The target is a helix-turn-helix transcriptional regulator, or possibly one domain of it: MKNPIPERLKQARKKAKLSQKSLGESIGMDASSASPRMNQYEKGKHAPDVQTLKLIADELGVPLNYFFCEDESSAELACMIYEMTESERRNLLQH
The starting binder is a nanobody, and residues in both chains are numbered sequentially: QVQLVETGGGLVQAGGSLRLSCVASGGTLSDYNMGWFRQAPGKERDFVAGISKSGSITYYQDSVKGRFTISRDNAKNTVYLQMNSLKPEDTAVYYCKATRLLWALWDNSPRVWGRGTLVTVSS

Predicted structure:
Amino acid sequence: MKNPIPERLKQARKKAKLSQKSLGESIGMDASSASPRMNQYEKGKHAPDVQTLKLIADELGVPLNYFFCEDESSAELACMIYEMTESERRNLLQH
Amino acid sequence: QVQLVETGGGLVQAGGSLRLSCVASGGTLSDYNMGWFRQAPGKERDFVAGISKSGSITYYQDSVKGRFTISRDNAKNTVYLQMNSLKPEDTAVYYCKATRLLWALWDNSPRVWGRGTLVTVSS
């Protein structure tokens, strides 16, 4: 089964108009290691731990579960729901 | 939910400065990315500037780079737009926007907006 984290990270970073270096630095990586570490995550060579994924999610403004969505449509829905107010989410849950 | 109120608009001569404020109530701005948009008469609402919820990432429309500065003070639940070297083309109603998704700062779809504050720049 394909690991969705590398692709979701790359997609979200590009949508946010950020380089690998800029994103890594914004979550506290050293300037010398930010680009290679982020690149390893996006190539699937190293998996970020949950704490690192949470930092990335918070900075990019995506829900943490976004990184685990195997389908493009599921990832889009996760982001749409995340942007909604609580009232809007409750409306979706009605019959 | 969070409510946004813009202040600081007014009439100013070209070359002058204004600082806009956007104060949030009913929620915490530290949970949101914040942006400024403007709408000139007869035009569509345009993105002006944005700032991530941490404050570490900023975005600017090309026409305002070097003249405008977005900042935030989460302790005061406020975001600011410092506007320097104002031009008549900057005349617009300025709106602040709060988003949870970072890239929603420059699209029109959702939906925590302020009511706007008018900026008029005269020759």
Every structure and every binding effect described here is computed, not measured.

Leu101 of the binder sits in CDR3, beside the target's Val62, Cys79, Tyr82 and Glu83. What does the substitution L101V do? Computed binding goes up, and the variant becomes the new parent. The shorter Val101 gives up the side-chain contacts but keeps its backbone H-bond to the target's Glu83. Elsewhere, the binder's Lys53 gains an H-bond to the backbone of the target's Asp58, and the binder's Trp103 now also touches the target's Ala16. The gain may therefore come from these neighbors rather than from Val101's own side chain.

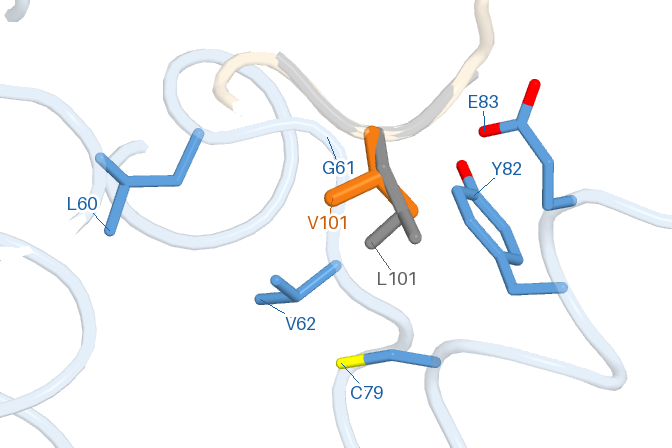
Close-up of L101V, with the old side chain gray, the new one orange and target residues, including Val62, Cys79, Tyr82 and Glu83, blue. Dashes in these pictures mark polar contacts in a single prediction; the description keeps to bonds found in a majority of the models.

Thr99, also in CDR3, makes only slight contact with the target's Glu83. Does T99A matter? Computed binding stays about the same, so the parent is kept. Ala99 has the same slight contact with Glu83 as Thr99 had. With so little resting on this side chain, trimming it probably leaves little to lose.

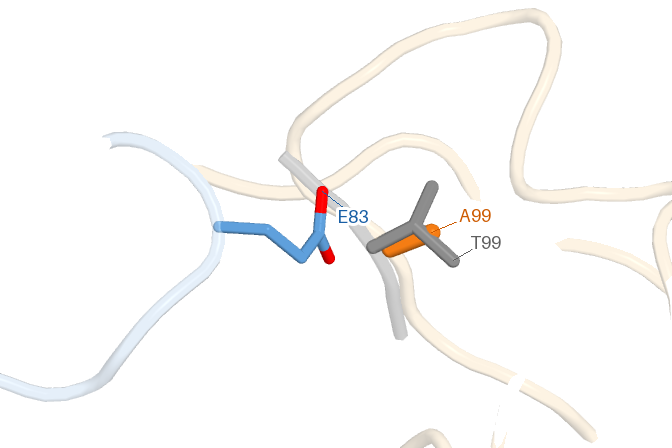
Close-up of T99A beside the target's Glu83.

In CDR1, the binder's Asn33 has no steady contact with the target. Could the larger ring of N33H put the position to use? Computed binding goes down, and the parent stays. His33 does reach the target's Glu59, Leu60 and Gly61, but only lightly. Val101 picks up a contact with the target's Glu83, while Trp103 loses one with the target's Cys79. That loss may contribute, though the contacts don't fully explain the result.

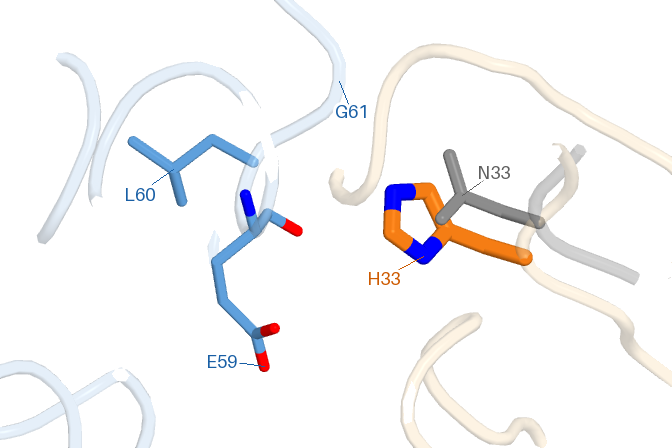
Close-up of N33H near the target's Glu59, Leu60 and Gly61.

Now two aromatic residues of the binder change together: Tyr59 in CDR2 and Trp103 in CDR3. How does Y59M + W103D fare? Computed binding falls a long way, and the parent is retained. In the parent, Tyr59 touches the target's Ala16 and its side chain forms an H-bond to the backbone there. Trp103 lies against the target's Ala12, Lys15, Ala16, Val62 and Cys79. Neither replacement can be placed with confidence in the model. Losing two aromatic side chains at once is a likely cause, but this pair can't show how much each one matters.

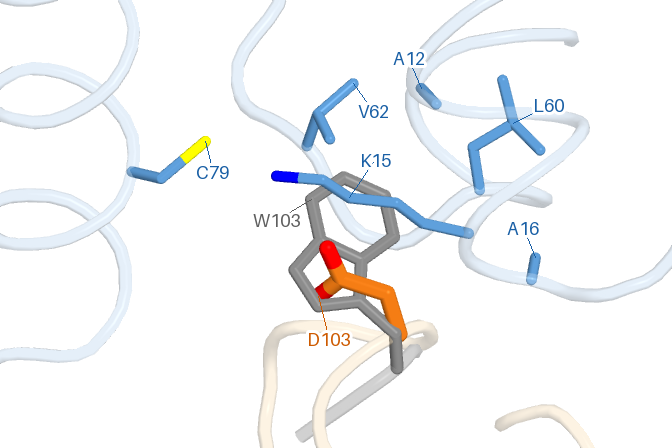
Close-up of W103D among target residues including Ala12, Lys15, Ala16, Val62 and Cys79.

What if Tyr59 changes alone, as Y59E? Computed binding again goes down sharply, and the parent doesn't change. Glu59 of the binder keeps no steady contact with the target, so both the touch on Ala16 and the H-bond to its backbone are gone. Val101 gains a contact with the target's Glu83, and Trp106 gains an H-bond to the backbone of Ala16, yet neither rescues the variant. The likely reason is the loss of Tyr59's aromatic ring, and here no second substitution clouds the picture.

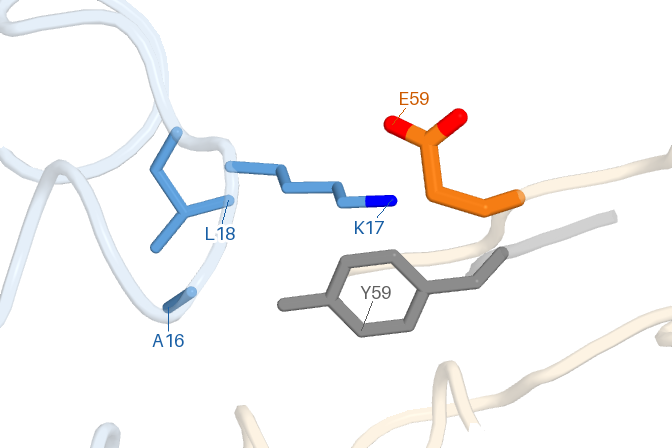
Close-up of Y59E by the target's Ala16, Lys17 and Leu18.

Arg100 in CDR3 lies against the target's Tyr82 and Glu83, and its backbone also H-bonds to Glu83. Can a neutral side chain stand in, as in R100Q? Computed binding goes down, and the parent holds its place. Gln100 keeps the backbone H-bond but loses the side-chain contacts with both target residues. A new contact between Val101 and Glu83 doesn't make up for it. Arg's positive charge probably suits the negatively charged Glu83 better than neutral Gln does.

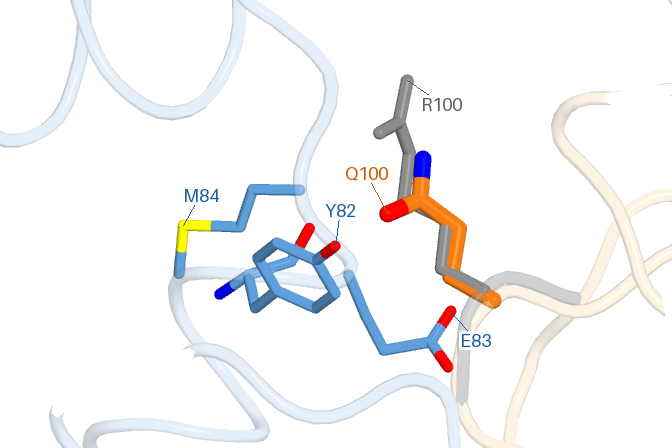
Close-up of R100Q near the target's Tyr82, Glu83 and Met84.

Leu102, another CDR3 residue, touches the target's Ala16 and Leu60 and shares a backbone-to-backbone H-bond with Leu60. How much of the side chain is needed, judging by L102A? Computed binding goes down, so the substitution isn't carried forward. Ala102 keeps the H-bond and the contact with Leu60 but no longer reaches Ala16. Ser52 of the binder gains an H-bond to the target's Glu59, which isn't enough to compensate. The simplest inference is that Ala is too small to fill Leu's place.

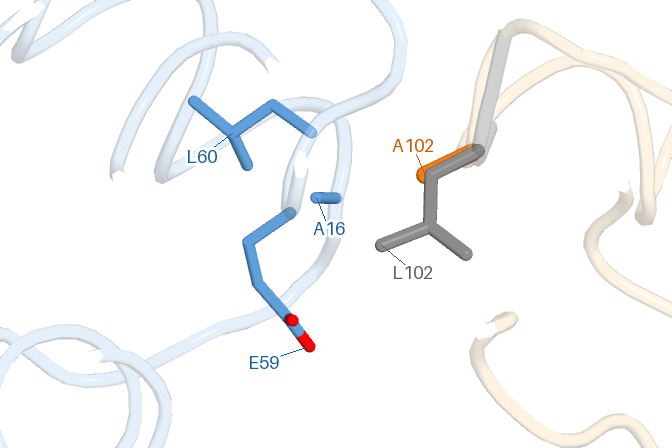
Close-up of L102A beside the target's Ala16, Glu59 and Leu60.

Two CDR2 serines, Ser54 and Ser56, both H-bond to the target's Glu59. What comes of S54R + S56T? Computed binding is essentially unchanged, and the parent remains. Arg54 forms a salt bridge with Glu59 and an H-bond to the backbone of the target's Ser26. Thr56 keeps its H-bond to Glu59 but loses contact with Ser26, and Arg111 of the binder loses its salt bridge with the target's Glu83. Gains and losses may roughly cancel, with one salt bridge appearing as another disappears.

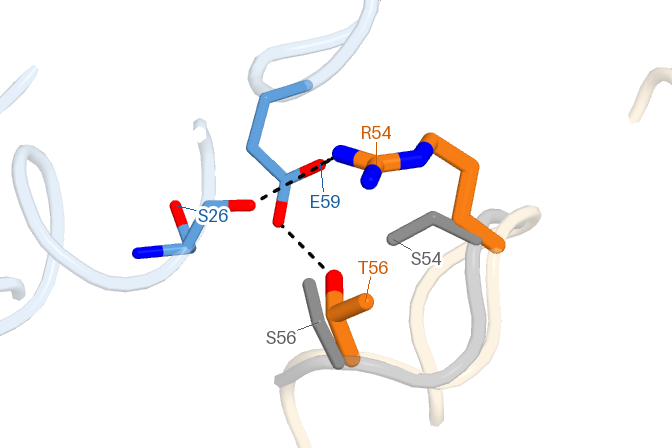
Close-up of S54R and S56T near the target's Ser26 and Glu59.

Would an acid at position 59 do better if it found a positive partner? The variant is Y59D + L102I. Computed binding drops far below the parent's, and the parent stands. Asp59 does form a salt bridge with the target's Lys17, but Tyr59's contact and H-bond at Ala16 vanish. Ile102 still touches the target's Ala16 and Leu60 but loses the backbone-to-backbone H-bond. Contacts from Ile57, Trp103 and Trp106 thin out too, although Trp106 gains an H-bond to the backbone of Lys15. The large drop after Y59E alone makes position 59 a likely contributor; the share due to Ile102 stays unknown.

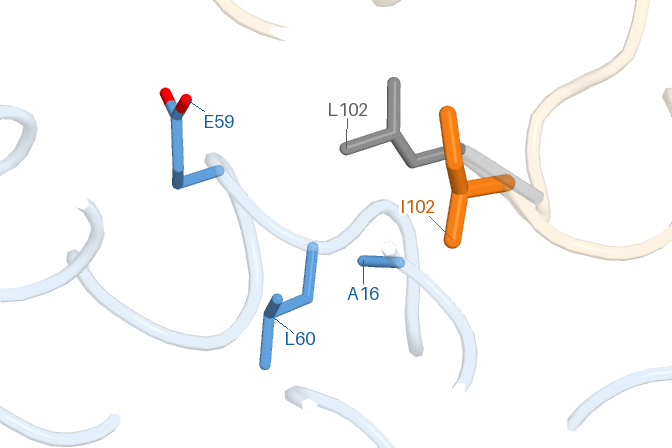
Close-up of L102I beside the target's Ala16, Glu59 and Leu60.

Ala104 in CDR3 makes only slight contact with the target's Glu83. What does a large aromatic side chain do there, in A104Y? Computed binding goes up, and this variant is the parent from here on. Tyr104 makes a fuller contact with Glu83. The larger side chain probably helps by covering target surface that Ala left mostly untouched.

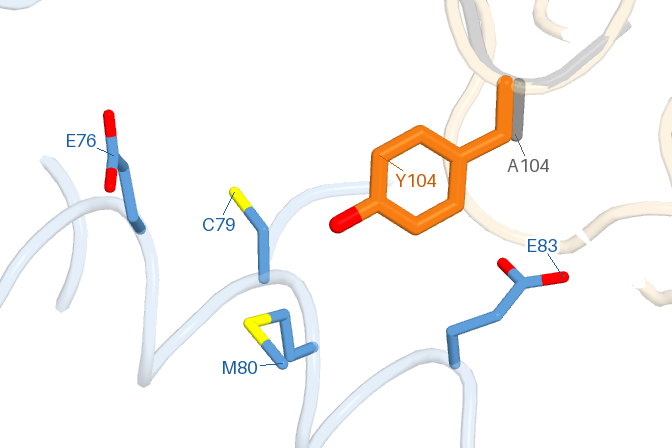
Close-up of A104Y near the target's Glu76, Cys79, Met80 and Glu83.

Trp103 has so far changed only alongside Tyr59. What does W103E do by itself? Computed binding goes down, and the parent is unchanged. Of Trp103's contacts with the target's Ala12, Lys15, Ala16, Val62 and Cys79, Glu103 keeps only the one with Lys15. A small, charged side chain is probably a poor substitute for a broad aromatic one among these mostly nonpolar neighbors, even with a positively charged lysine close by.

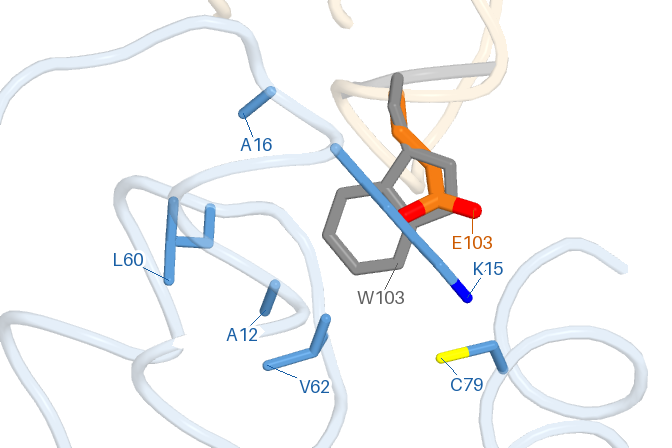
Close-up of W103E among target residues including Ala12, Lys15, Ala16, Val62 and Cys79.

Next, a charge is added in CDR2 and another removed in CDR3: S52K + R111Y. Do the two balance? They don't: computed binding goes down by a wide margin, and the parent stays in place. Lys52 gains a salt bridge with the target's Glu59 and an H-bond to its backbone. Meanwhile, Ser54 and Ser56 lose their H-bonds to Glu59, and Ile57 loses contact with the target's Leu18. Tyr111 still touches the target's Glu83, but Arg111's salt bridge is gone, since Tyr carries no positive charge to form one. The two substitutions can't be judged separately.

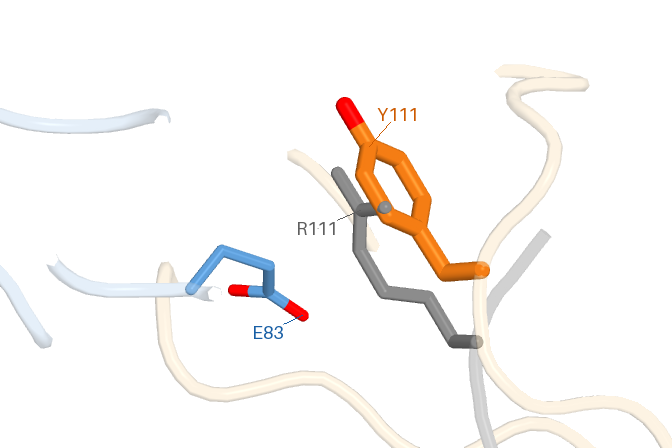
Close-up of R111Y beside the target's Glu83.

Can position 102 accept a long, charged side chain, as in L102R? Computed binding holds level, and the parent is kept. Arg102 touches the target's Ala16 and Leu60, keeps the backbone-to-backbone H-bond with Leu60, and adds a salt bridge with Glu59 and an H-bond to that residue's backbone. In exchange, Ser54 and Ser56 lose their H-bonds to Glu59, and Ile57 loses contact with the target's Ser26. Arg's opposite charge suits Glu59, but the gain may be offset by the CDR2 contacts that disappear.

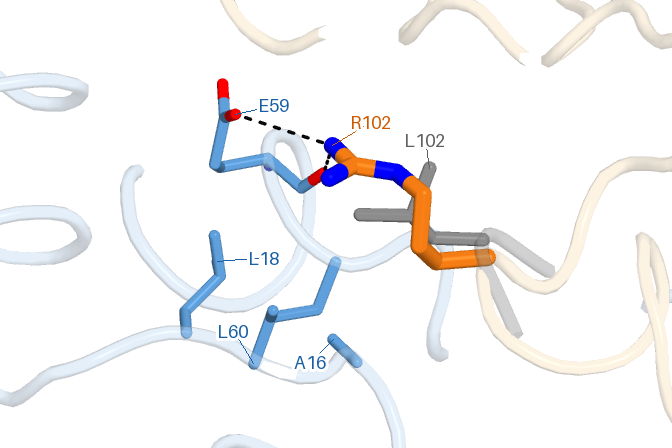
Close-up of L102R near the target's Ala16, Leu18, Glu59 and Leu60.

And an aromatic ring at the same position, L102F? Computed binding goes down heavily, so Leu102 stays in the parent. Locally, Phe102 looks sound: it touches the target's Ala16 and Leu60 and keeps the backbone-to-backbone H-bond. The damage shows at Tyr59, which loses both its contact with Ala16 and its H-bond to the backbone there. Phe's extra bulk may be what disturbs this neighboring contact.

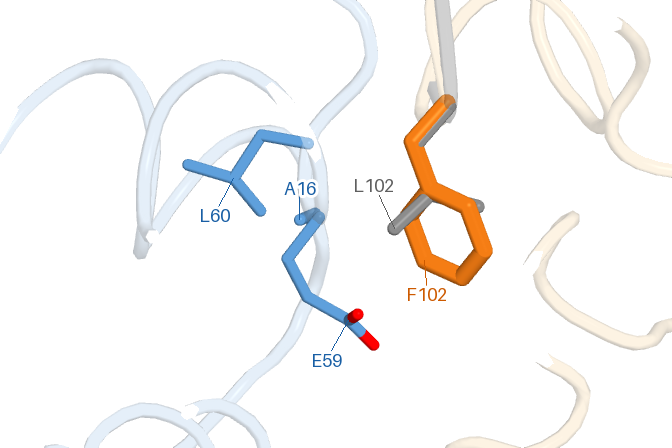
Close-up of L102F beside the target's Ala16, Glu59 and Leu60.

Another pair spans two loops: Ser56 in CDR2, H-bonded to the target's Glu59, and Trp106 in CDR3, resting on the target's Ala16 and Lys17. Where does S56N + W106L lead? Computed binding goes up, and both substitutions pass into the new parent. Asn56 trades the H-bond to Glu59 for contact with the target's Ser26 and an H-bond to its backbone. Leu106 keeps both of Trp106's contacts, perhaps because its smaller side chain is still nonpolar. Tyr104 also gains an H-bond to the backbone of the target's Met80. Which substitution brings the improvement can't be told from the pair.

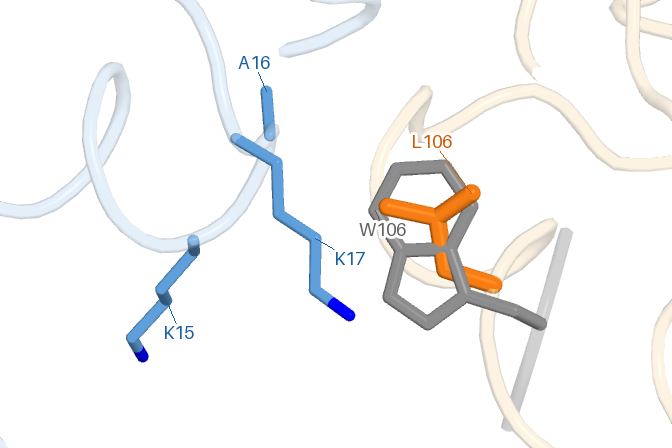
Close-up of W106L near the target's Lys15, Ala16 and Lys17.

Is Asn56 itself essential, then? N56T puts that to the test. Computed binding barely moves, and Asn56 remains in the parent. Thr56 still touches the target's Ser26 but swaps the H-bond to that residue's backbone for one to Glu59. Both side chains are small and polar, which may be why either serves.

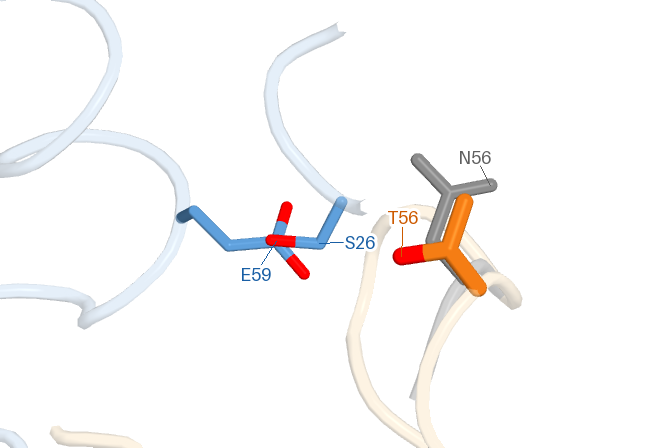
Close-up of N56T beside the target's Ser26 and Glu59.

Val101 and Tyr104 both touch the target's Cys79. What happens when both are cut back, as V101A + Y104L? Computed binding goes down, and the parent survives. Ala101 keeps its backbone H-bond to the target's Glu83 but loses Cys79. Leu104 still touches Glu83 but loses Cys79 and the H-bond to the backbone of Met80, a bond its nonpolar side chain can't make. Arg111 regains a salt bridge with Glu83, and Arg100 no longer sits close to the like-charged Arg89 of the target, yet neither change prevents the decline. How the loss divides between the two positions is unclear.

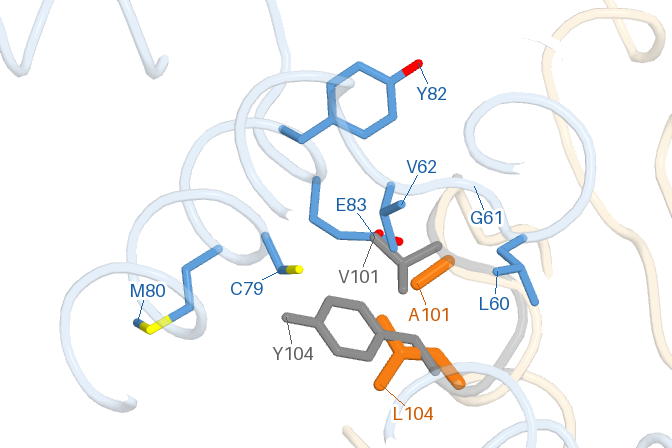
Close-up of V101A and Y104L near target residues including Cys79, Met80, Tyr82 and Glu83.

With the surroundings changed, does T99A give a different answer? No: computed binding is again about the same, and the parent keeps Thr99. Either side chain touches the target's Glu83 only slightly, so the position probably has little influence in this setting too.

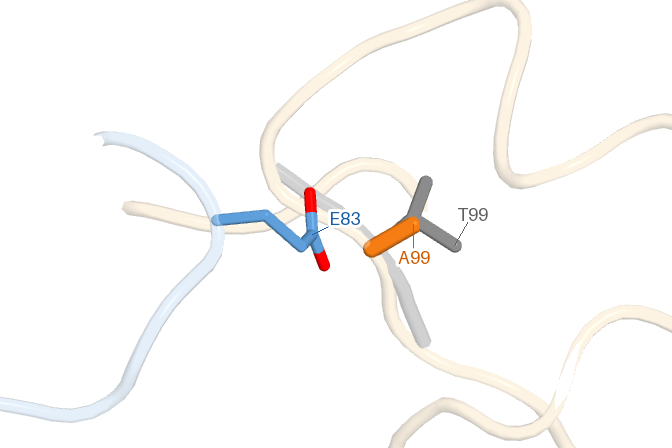
Close-up of T99A, in the later parent, beside the target's Glu83.

The strongest design by prediction is thus the parent carrying L101V, A104Y, S56N and W106L, with computed binding far above that of the starting nanobody: QVQLVETGGGLVQAGGSLRLSCVASGGTLSDYNMGWFRQAPGKERDFVAGISKSGNITYYQDSVKGRFTISRDNAKNTVYLQMNSLKPEDTAVYYCKATRVLWYLLDNSPRVWGRGTLVTVSS

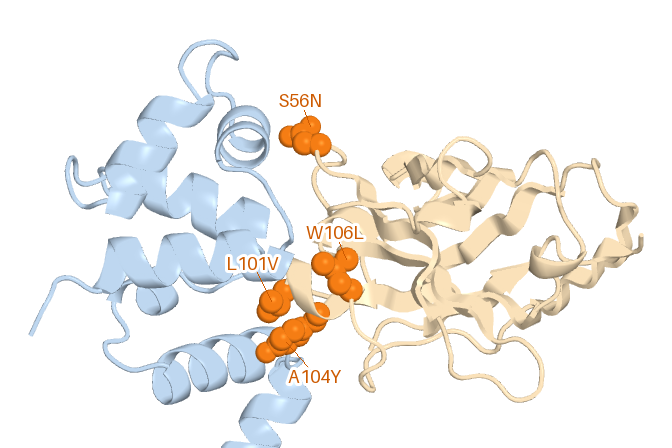
The whole final complex, with the target pale blue, the binder pale orange and the side chains that differ from the start shown as orange spheres.

What does this target want from a binder? The predictions favor an aromatic core. Tyr59 should stay: Glu alone costs a great deal, and Met and Asp fare just as badly in pairs. Trp103 should stay too, since Glu alone is worse and Asp fails alongside Y59M. At position 104, Tyr improves on Ala, while Leu has been tried only together with V101A.

Around that core, size and charge matter. Position 102 suits Leu and tolerates Arg, but Ala is too small and Phe costs far more; Ile remains unresolved. Position 100 favors positively charged Arg over Gln, near the target's Glu83. Val is preferred to Leu at 101, while Asn33 is better left alone than changed to His.

Other positions are more forgiving. Asn and Thr are about equal at 56, as are Thr and Ala at 99. Leu is acceptable at 106, though its own contribution is unproven. Changes at 52 and 111 call for caution, because their only test was a costly pair.

Above all, avoid acidic side chains at 59 and 103, and don't count on a new salt bridge to pay for lost contacts: those made by Asp59, Lys52 and Arg102 all came without any predicted gain in binding.